Designing a minibinder for a DUF4325 domain-containing protein

The target is a DUF4325 domain-containing protein from an Oxalobacteraceae bacterium.

Target sequence: MKPSLRTPNEIGIRFLGSRDRARELRHQVEKMLAESGEVTLDFSDIQVGQSFVDELVGVLLLVRGPGVLEQLIFKSCAPNVRAAIEFVVADRYDEYVRTRAH

Starting binder: MSASEYGNILQILEELFKEVEEFLEKSEGNGEVKRILKEVLEELRRMQRYFLDEFVKEVLDRA

Predicted structure:
């Protein structure tokens, strides 16, 4: 079985992915990581906001550490999605380091 | 540099940061040594951020 995750097209009808939806997907990603060790996140044909990317990817990094990035494949990221990923990962990494150091 | 290499560098920096921080917490009575160790910790945080930024770029590019 090929582990692959896509955000639903319906998220972007008005606005844009919600934290609740991203949280559901993040839990699914965590299960897939336990089963296969690698997950593909396909961002084709979606509009996502920074809060959605933060809940899906940022919180995942915060909980598992930056090493989780080795287990993720990011497909079809438009420039705004790429920028959001870079921003939320850096922000959550700062939090990750601070919480481990005091 | 590959994603796994960046990941290894970050792990090493995290371990080094923790060790320097523990040494700072256990050091006694020497304000100059403490000041220097705090500067080392700041440099380590800067290196962590630099390599994280490069790590993310590599991961996003490998798709």
């Amino acid at each position: 079985m090929k582990p692959s995750l896509r955000t639903p097209n319906e998220i972007g009808i008005r606005f844009l992915g919600s934290r609740d939806r991203a949280r559901e997907l993040r839990h699914q990603v965590e299960k897939m990581l336990a089963e296969s060790g690698e997950v593909t996140l396909d961002f084709s044909d979606i509009q996502v906001g920074q809060s959605f990317v933060d809940e899906l990817v940022g919180v995942l990094l915060l909980v598992r550490g930056p090493g989780v990035l080795e287990q993720l494949i990011f497909k079809s990221c438009a420039p705004n999605v790429r920028a959001a990923i870079e921003f939320v990962v850096a922000d959550r990494y700062d939090e990750y380091v601070r919480t481990r150091a005091h | 540099m590959s994603a796994s290499e960046y990941g290894n560098i970050l792990q090493i920096l995290e371990e080094l940061f923790k060790e320097v921080e523990e040494f700072l917490e256990k050091s006694e009575g020497n304000g100059e040594v403490k000041r220097i160790l705090k500067e080392v910790l700041e440099e380590l945080r800067r290196m962590q951020r630099y390599f994280l930024d490069e790590f993310v770029k590599e991961v996003l590019d490998r798709a």

All structures and binding effects here are computational predictions, with no experimental measurements behind them.

1. What do Q48->L and L52->I, in the binder's second helix, do to the starting design? Result: Predicted affinity rises. L48 packs against target Y93 and V97 as glutamine did, while I52 keeps target V89 and Y93 but leaves A90. Binder L10 and E14 now reach Y93 too. Leucine plausibly suits this nonpolar patch better than an amide, though neither mutation is tested alone. Both are carried forward in the running best.

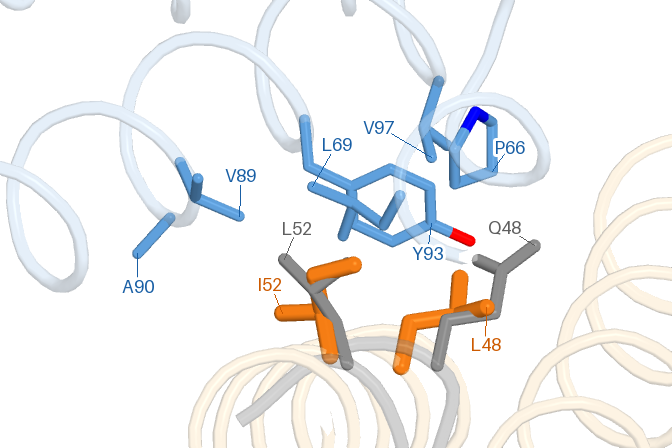
Q48->L and L52->I near target V89, A90, Y93 and V97, with old side chains gray, new ones orange and target residues blue. These views use one predicted model apiece and draw its polar contacts as dashes; some don't hold up in repeat predictions, and the text doesn't count them.

2. How do D53->Y in the second helix and R62->A in the terminal loop fare? Result: The calculation strongly disfavors them. Y53 gains packing and a hydrogen bond with target E86, but A62 gives up arginine's hydrogen bonds to the backbone of target L69, E70 and L72. Losing that anchor may outweigh the gain.

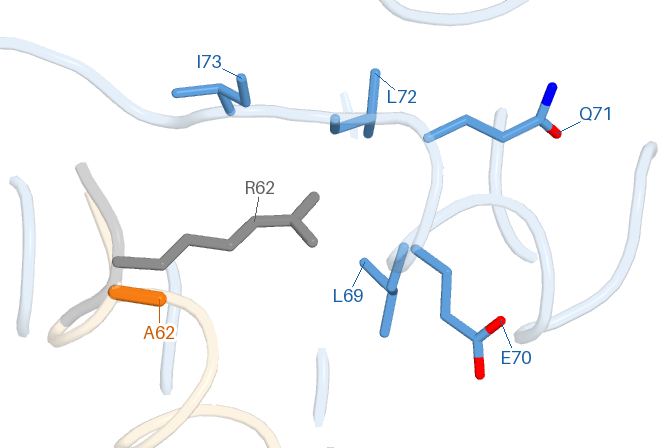
R62->A beside target L69, E70 and L72.

3. What happens with L48->M and F55->A? Result: Predicted affinity falls. M48 preserves the contacts with target Y93 and V97, whereas alanine cannot reach target P66, L69 and E70, where F55 rested. The missing ring is the likelier cause.

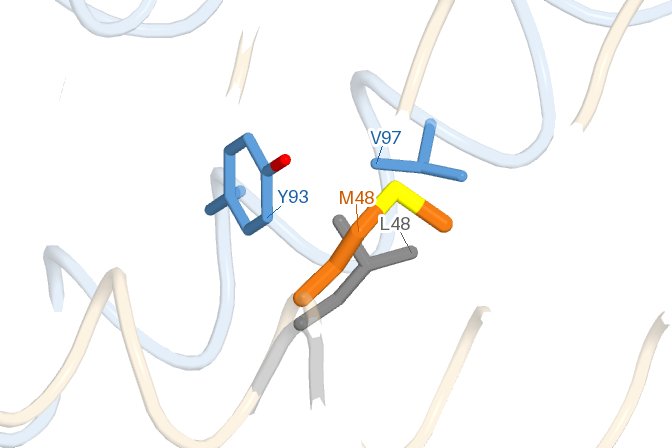
L48->M next to target Y93 and V97.

4. What is the effect of A3->G and R45->K? Result: The calculation has no clear preference, so the running best stays. Binder position 3 hardly meets the target either way. K45 loses arginine's salt bridge to target D94 but also escapes the like charge of target R98, and these effects may cancel.

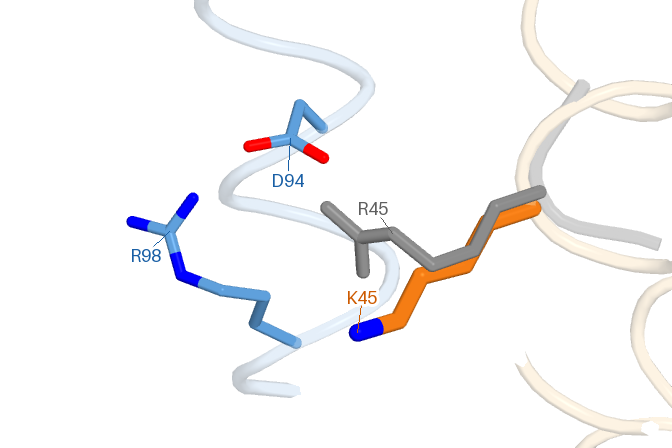
R45->K with target D94 and R98.

5. How does the design respond to E14->M and D61->N? Result: Predicted affinity falls sharply. M14 lies against target V97, abandoning glutamate's packing and hydrogen bond with target Y93. N61 holds target R82 by a hydrogen bond in place of a salt bridge. Either lost polar pairing could be responsible.

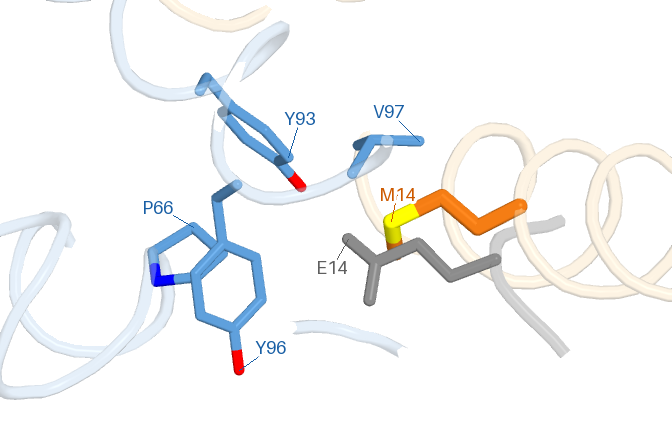
E14->M near target Y93 and V97.

6. What about A3->N and E21->K, both in the first helix? Result: Predicted affinity is about level, and neither is kept. N3 only grazes target E70, as alanine did, and position 21 trades a glancing contact with target A101 for one with R98. Such slight engagement probably explains why even a charge reversal matters little.

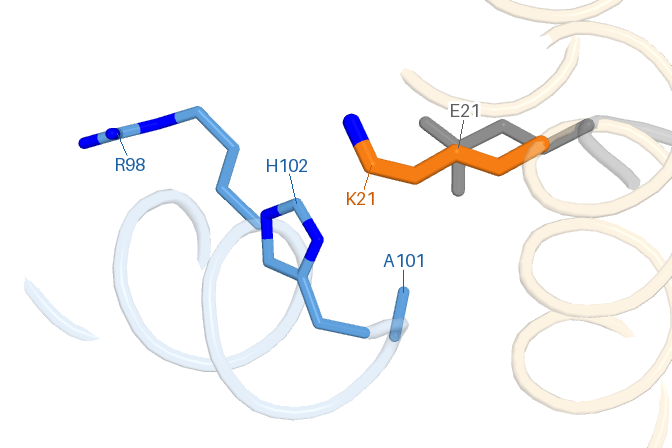
E21->K near target R98, A101 and H102.

7. What does R49->L do on its own? Result: It is favored by the calculation and joins the running best. In the preceding design, arginine rests on target A90 with no salt bridge. Leucine packs against target D94 instead, and binder K57 gains contact with target E86. A compact, helix-friendly side chain may serve better here than a flexible, unpaired charge.

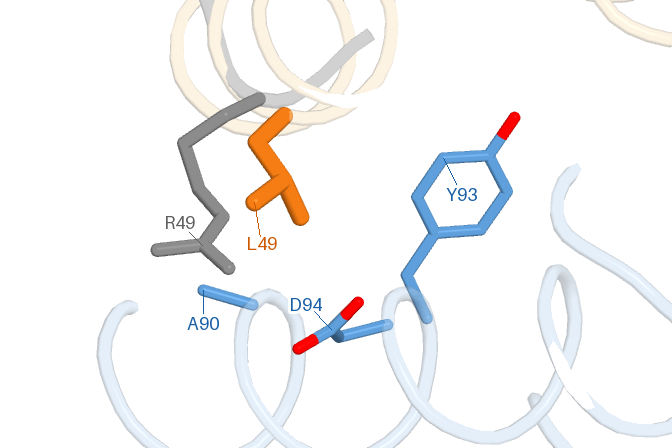
R49->L beside target A90, Y93 and D94.

8. And R45->M, one helical turn away? Result: Predicted affinity barely moves, so arginine stays. Methionine exchanges the salt bridge to target D94 for packing against target D94, V97 and R98. The two ways of filling this site appear comparable.

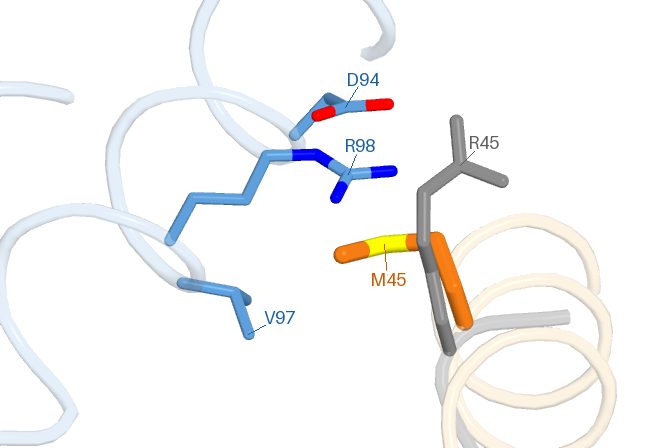
R45->M with target D94, V97 and R98.

9. What follows from E14->R and L60->I? Result: The pair is heavily disfavored by the calculation. Previously, E14 hydrogen-bonded to target Y93 and L60 nestled among target F74, R82, I85 and E86. The new design cannot be placed reliably on the target, so its contacts cannot separate the charge reversal from the change in shape.

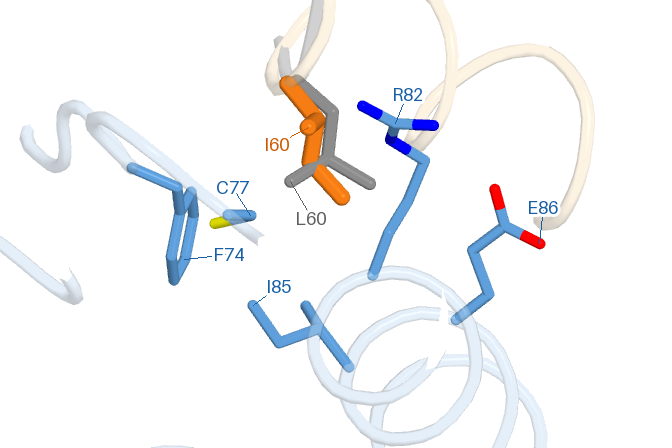
L60->I near target F74, R82, I85 and E86.

10. How does L60->Y fare alone? Result: Predicted affinity drops steeply, again without a trustworthy binding arrangement. Tyrosine is longer than leucine and ends in a polar hydroxyl, so it may not fit the site around target F74 and I85.

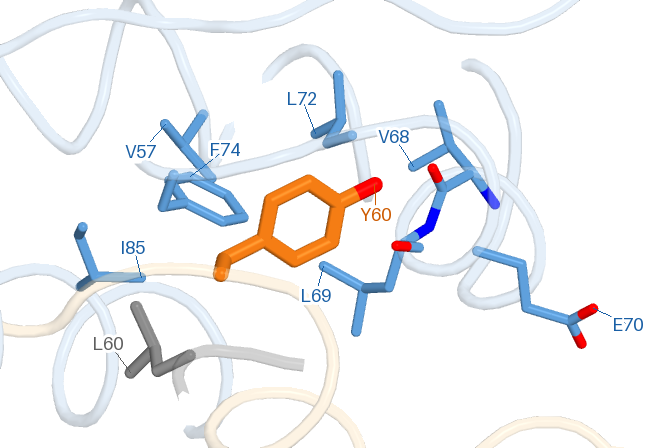
L60->Y laid onto the earlier design's pose, near target L69, F74 and I85.

11. What do L10->H and E14->F do in the first helix? Result: The calculation disfavors them by a wide margin. H10 retains leucine's contact with target Y93, adds a hydrogen bond to it and touches target P66. F14 leaves Y93 for target Y96, V97 and R100, while binder I52 loses target V89. The new rings may disturb the central packing despite making contacts of their own.

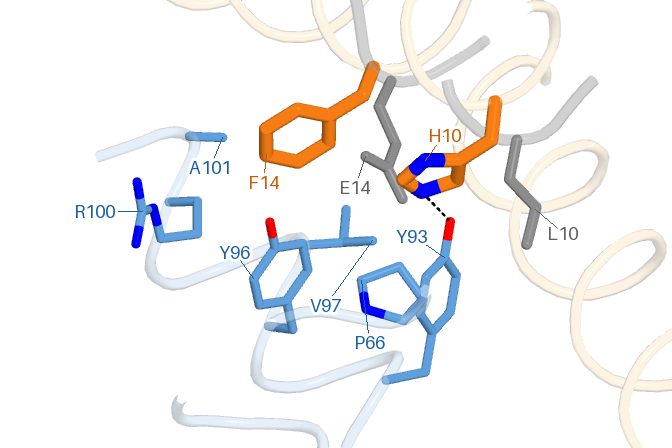
L10->H and E14->F near target P66, Y93, Y96, V97 and R100.

12. What comes of R45->H with L48->I? Result: There is a large fall in predicted affinity. H45 replaces the salt bridge to target D94 with a hydrogen bond. I48 keeps target V97 but loses Y93, and binder I52 slips from target V89 to A90. Since earlier designs tolerate losing that salt bridge, position 48 is the stronger suspect.

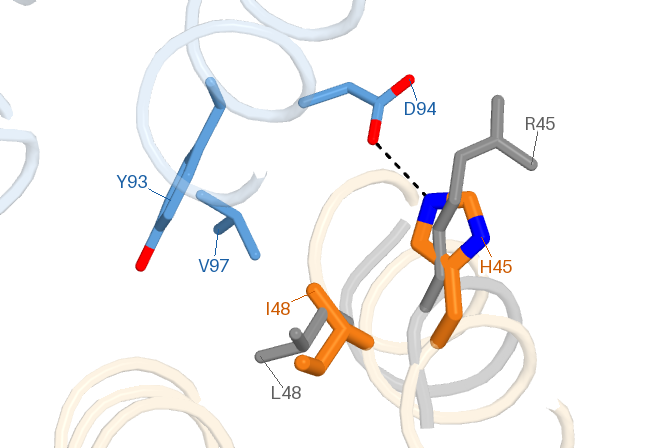
R45->H and L48->I beside target Y93, D94 and V97.

13. How do G7->L and E21->Y compare with the running best? Result: Predicted affinity rises, and both are carried forward. Glycine scarcely reached target E70, whereas L7 packs against target P66, G67 and E70. Y21 rests on target H102, which glutamate only brushed. The larger side chains seem to extend the interface at both ends of the first helix, and replacing glycine may also steady that helix. Their separate contributions are unknown.

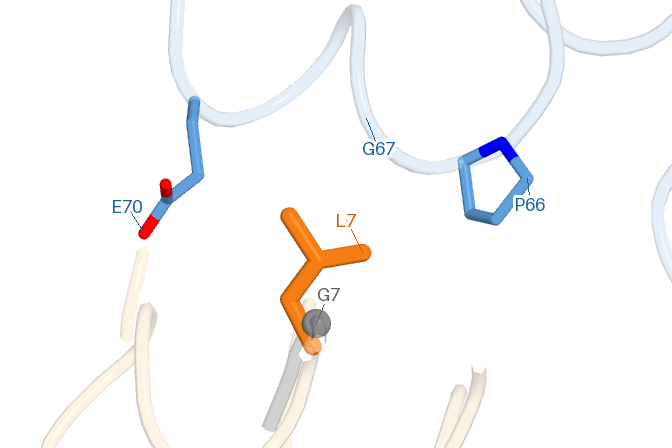
G7->L beside target P66, G67 and E70.

14. What happens with L48->V and R62->M? Result: This design is strongly disfavored by the calculation. V48 loses target Y93 and hardly reaches V97. Methionine is long, but its side chain cannot donate arginine's hydrogen bonds to the backbone of target L69, E70 and L72, and it finds no lasting contact. Both losses could contribute.

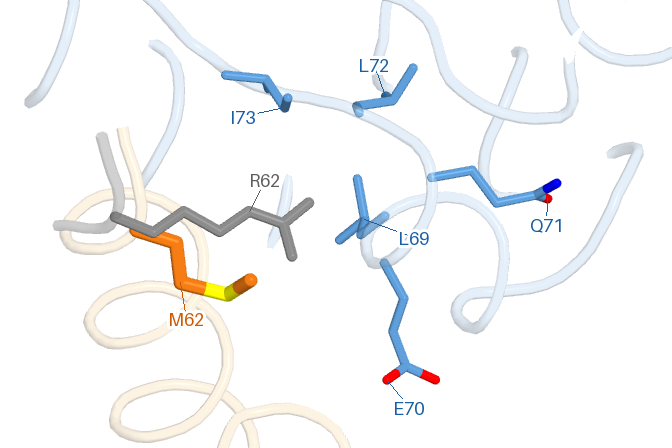
R62->M near target L69, E70 and L72.

15. What is the outcome of K18->M and I52->W? Result: Predicted affinity falls a long way. Position 18 moves from skimming target A101 to packing on R100. W52 keeps target V89 and Y93, adds L61, P66 and L69, and hydrogen-bonds to the V89 backbone. However, binder L7 loses target P66, and binder L10 and E14 lose their packing on Y93. The bulky ring may be displacing the first helix.

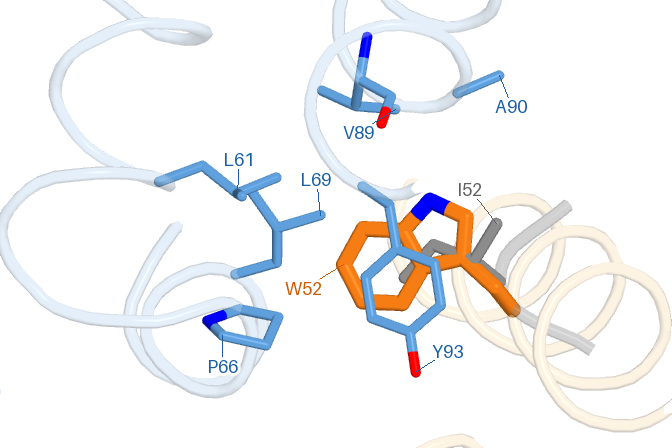
I52->W among target L61, P66, L69, V89 and Y93.

16. What do R45->K and L60->I do together? Result: Predicted affinity is essentially unchanged, and the running best stands. This time K45 maintains the salt bridge to target D94 and also packs on target V97. I60 keeps target F74, R82 and I85, losing E86. That tolerance points to E14->R as the problem in design 9, although the surrounding sequence differs.

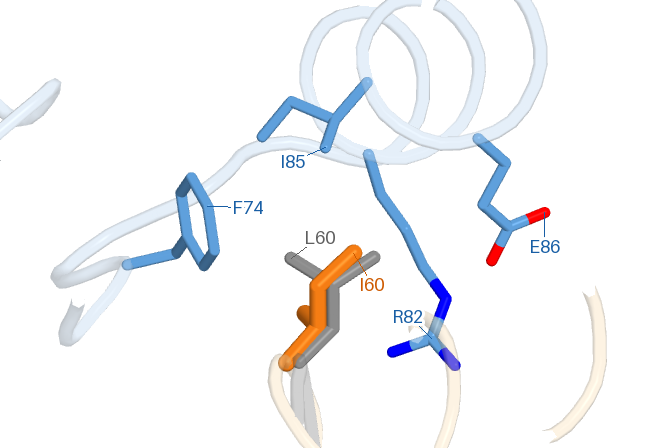
L60->I with target F74, R82, I85 and E86.

17. How does the calculation treat L7->M and F55->L? Result: It neither favors nor disfavors them appreciably, so neither is adopted. M7 covers target P66, G67 and E70 as leucine did. L55 gives up target P66 and E70 but, unlike the alanine in design 3, still reaches L69. A medium-sized hydrophobic residue may therefore suffice at position 55.

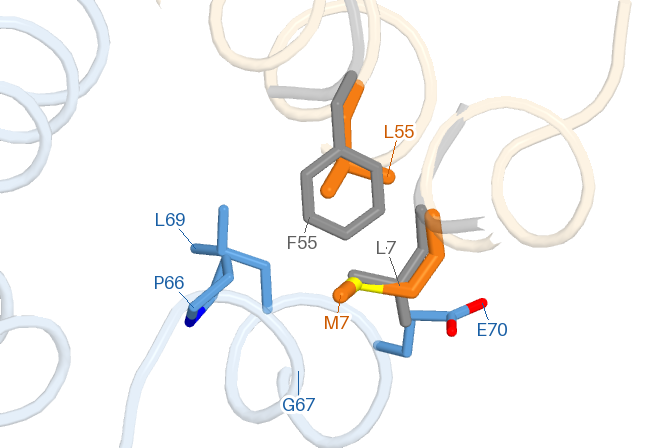
L7->M and F55->L beside target P66, G67, L69 and E70.

18. What does F17->M do by itself? Result: Predicted affinity falls markedly. Both side chains touch target V97, so that contact alone does not explain the difference. Elsewhere, binder S4 loses its backbone hydrogen bond to target E70, L7 leaves target G67, and E14 stops packing on target Y93. The rigid ring may help position the whole first helix.

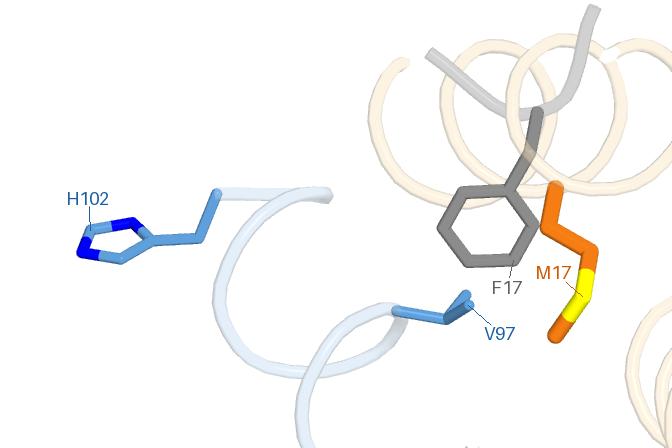
F17->M near target V97 and H102.

19. How does L48->I fare alone? Result: The calculation strongly disfavors it. Isoleucine still meets target Y93 and V97, binder Y21 gains target A101, and binder V56 loses target L69, which hardly accounts for so large an effect. Branching next to the backbone may compromise the helix or its fit, consistent with the I48 and V48 of designs 12 and 14.

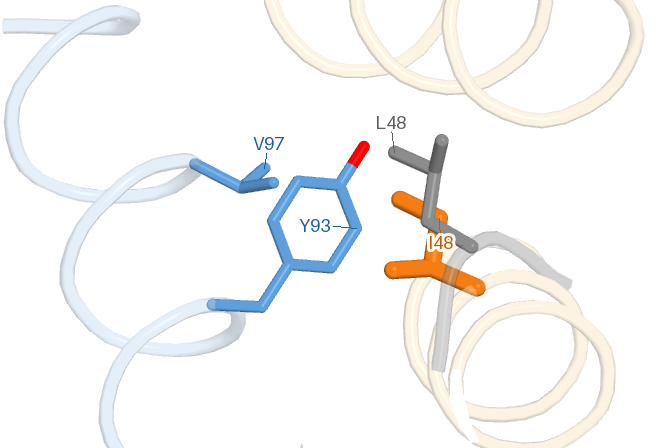
L48->I next to target Y93 and V97.

The best design overall is design 13, which carries G7->L, E21->Y, Q48->L, R49->L and L52->I. The calculation favors it greatly over the start and models its interface with confidence.

Final binder: MSASEYLNILQILEELFKEVYEFLEKSEGNGEVKRILKEVLEELRRMLLYFIDEFVKEVLDRA

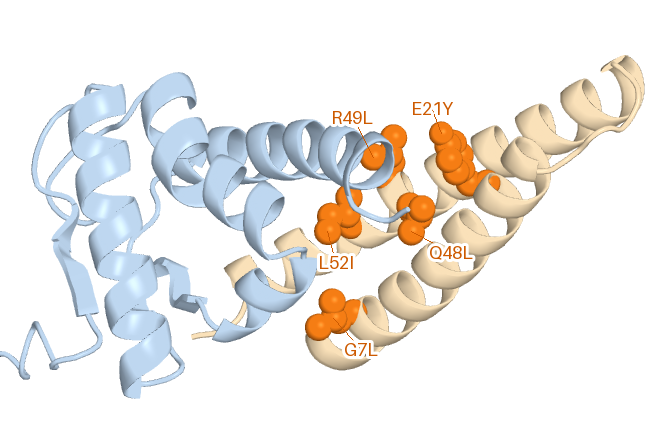
The final complex, with the target pale blue, the binder pale orange and side chains that differ from the start as orange spheres.

For this target, the predictions favor a closely fitted hydrophobic face. Binder L10, F17, L48 and I52 cover the patch formed by target V89, Y93 and V97, with L49 alongside on target D94. Binder F55, V56, V59 and L60 continue across target L69, F74 and I85. Positions 55 and 60 appear to accept either of the tested pairs, phenylalanine or leucine at 55 and leucine or isoleucine at 60. At the edges, the favored design has leucine at 7 against target P66 and tyrosine at 21 against target H102.

The predictions also favor keeping binder E14 paired with target Y93, D61 with target R82, and R62 with the backbone of target L69, E70 and L72, though these were only changed alongside other mutations. Binder positions 3 and 45 look more permissive. The clearest substitutions to avoid are F17->M, L48->I and L60->Y, each strongly disfavored alone. Tryptophan at 52 and alanine at 55 are also suspect, suggesting that neither overfilling nor hollowing out the interface helps predicted affinity.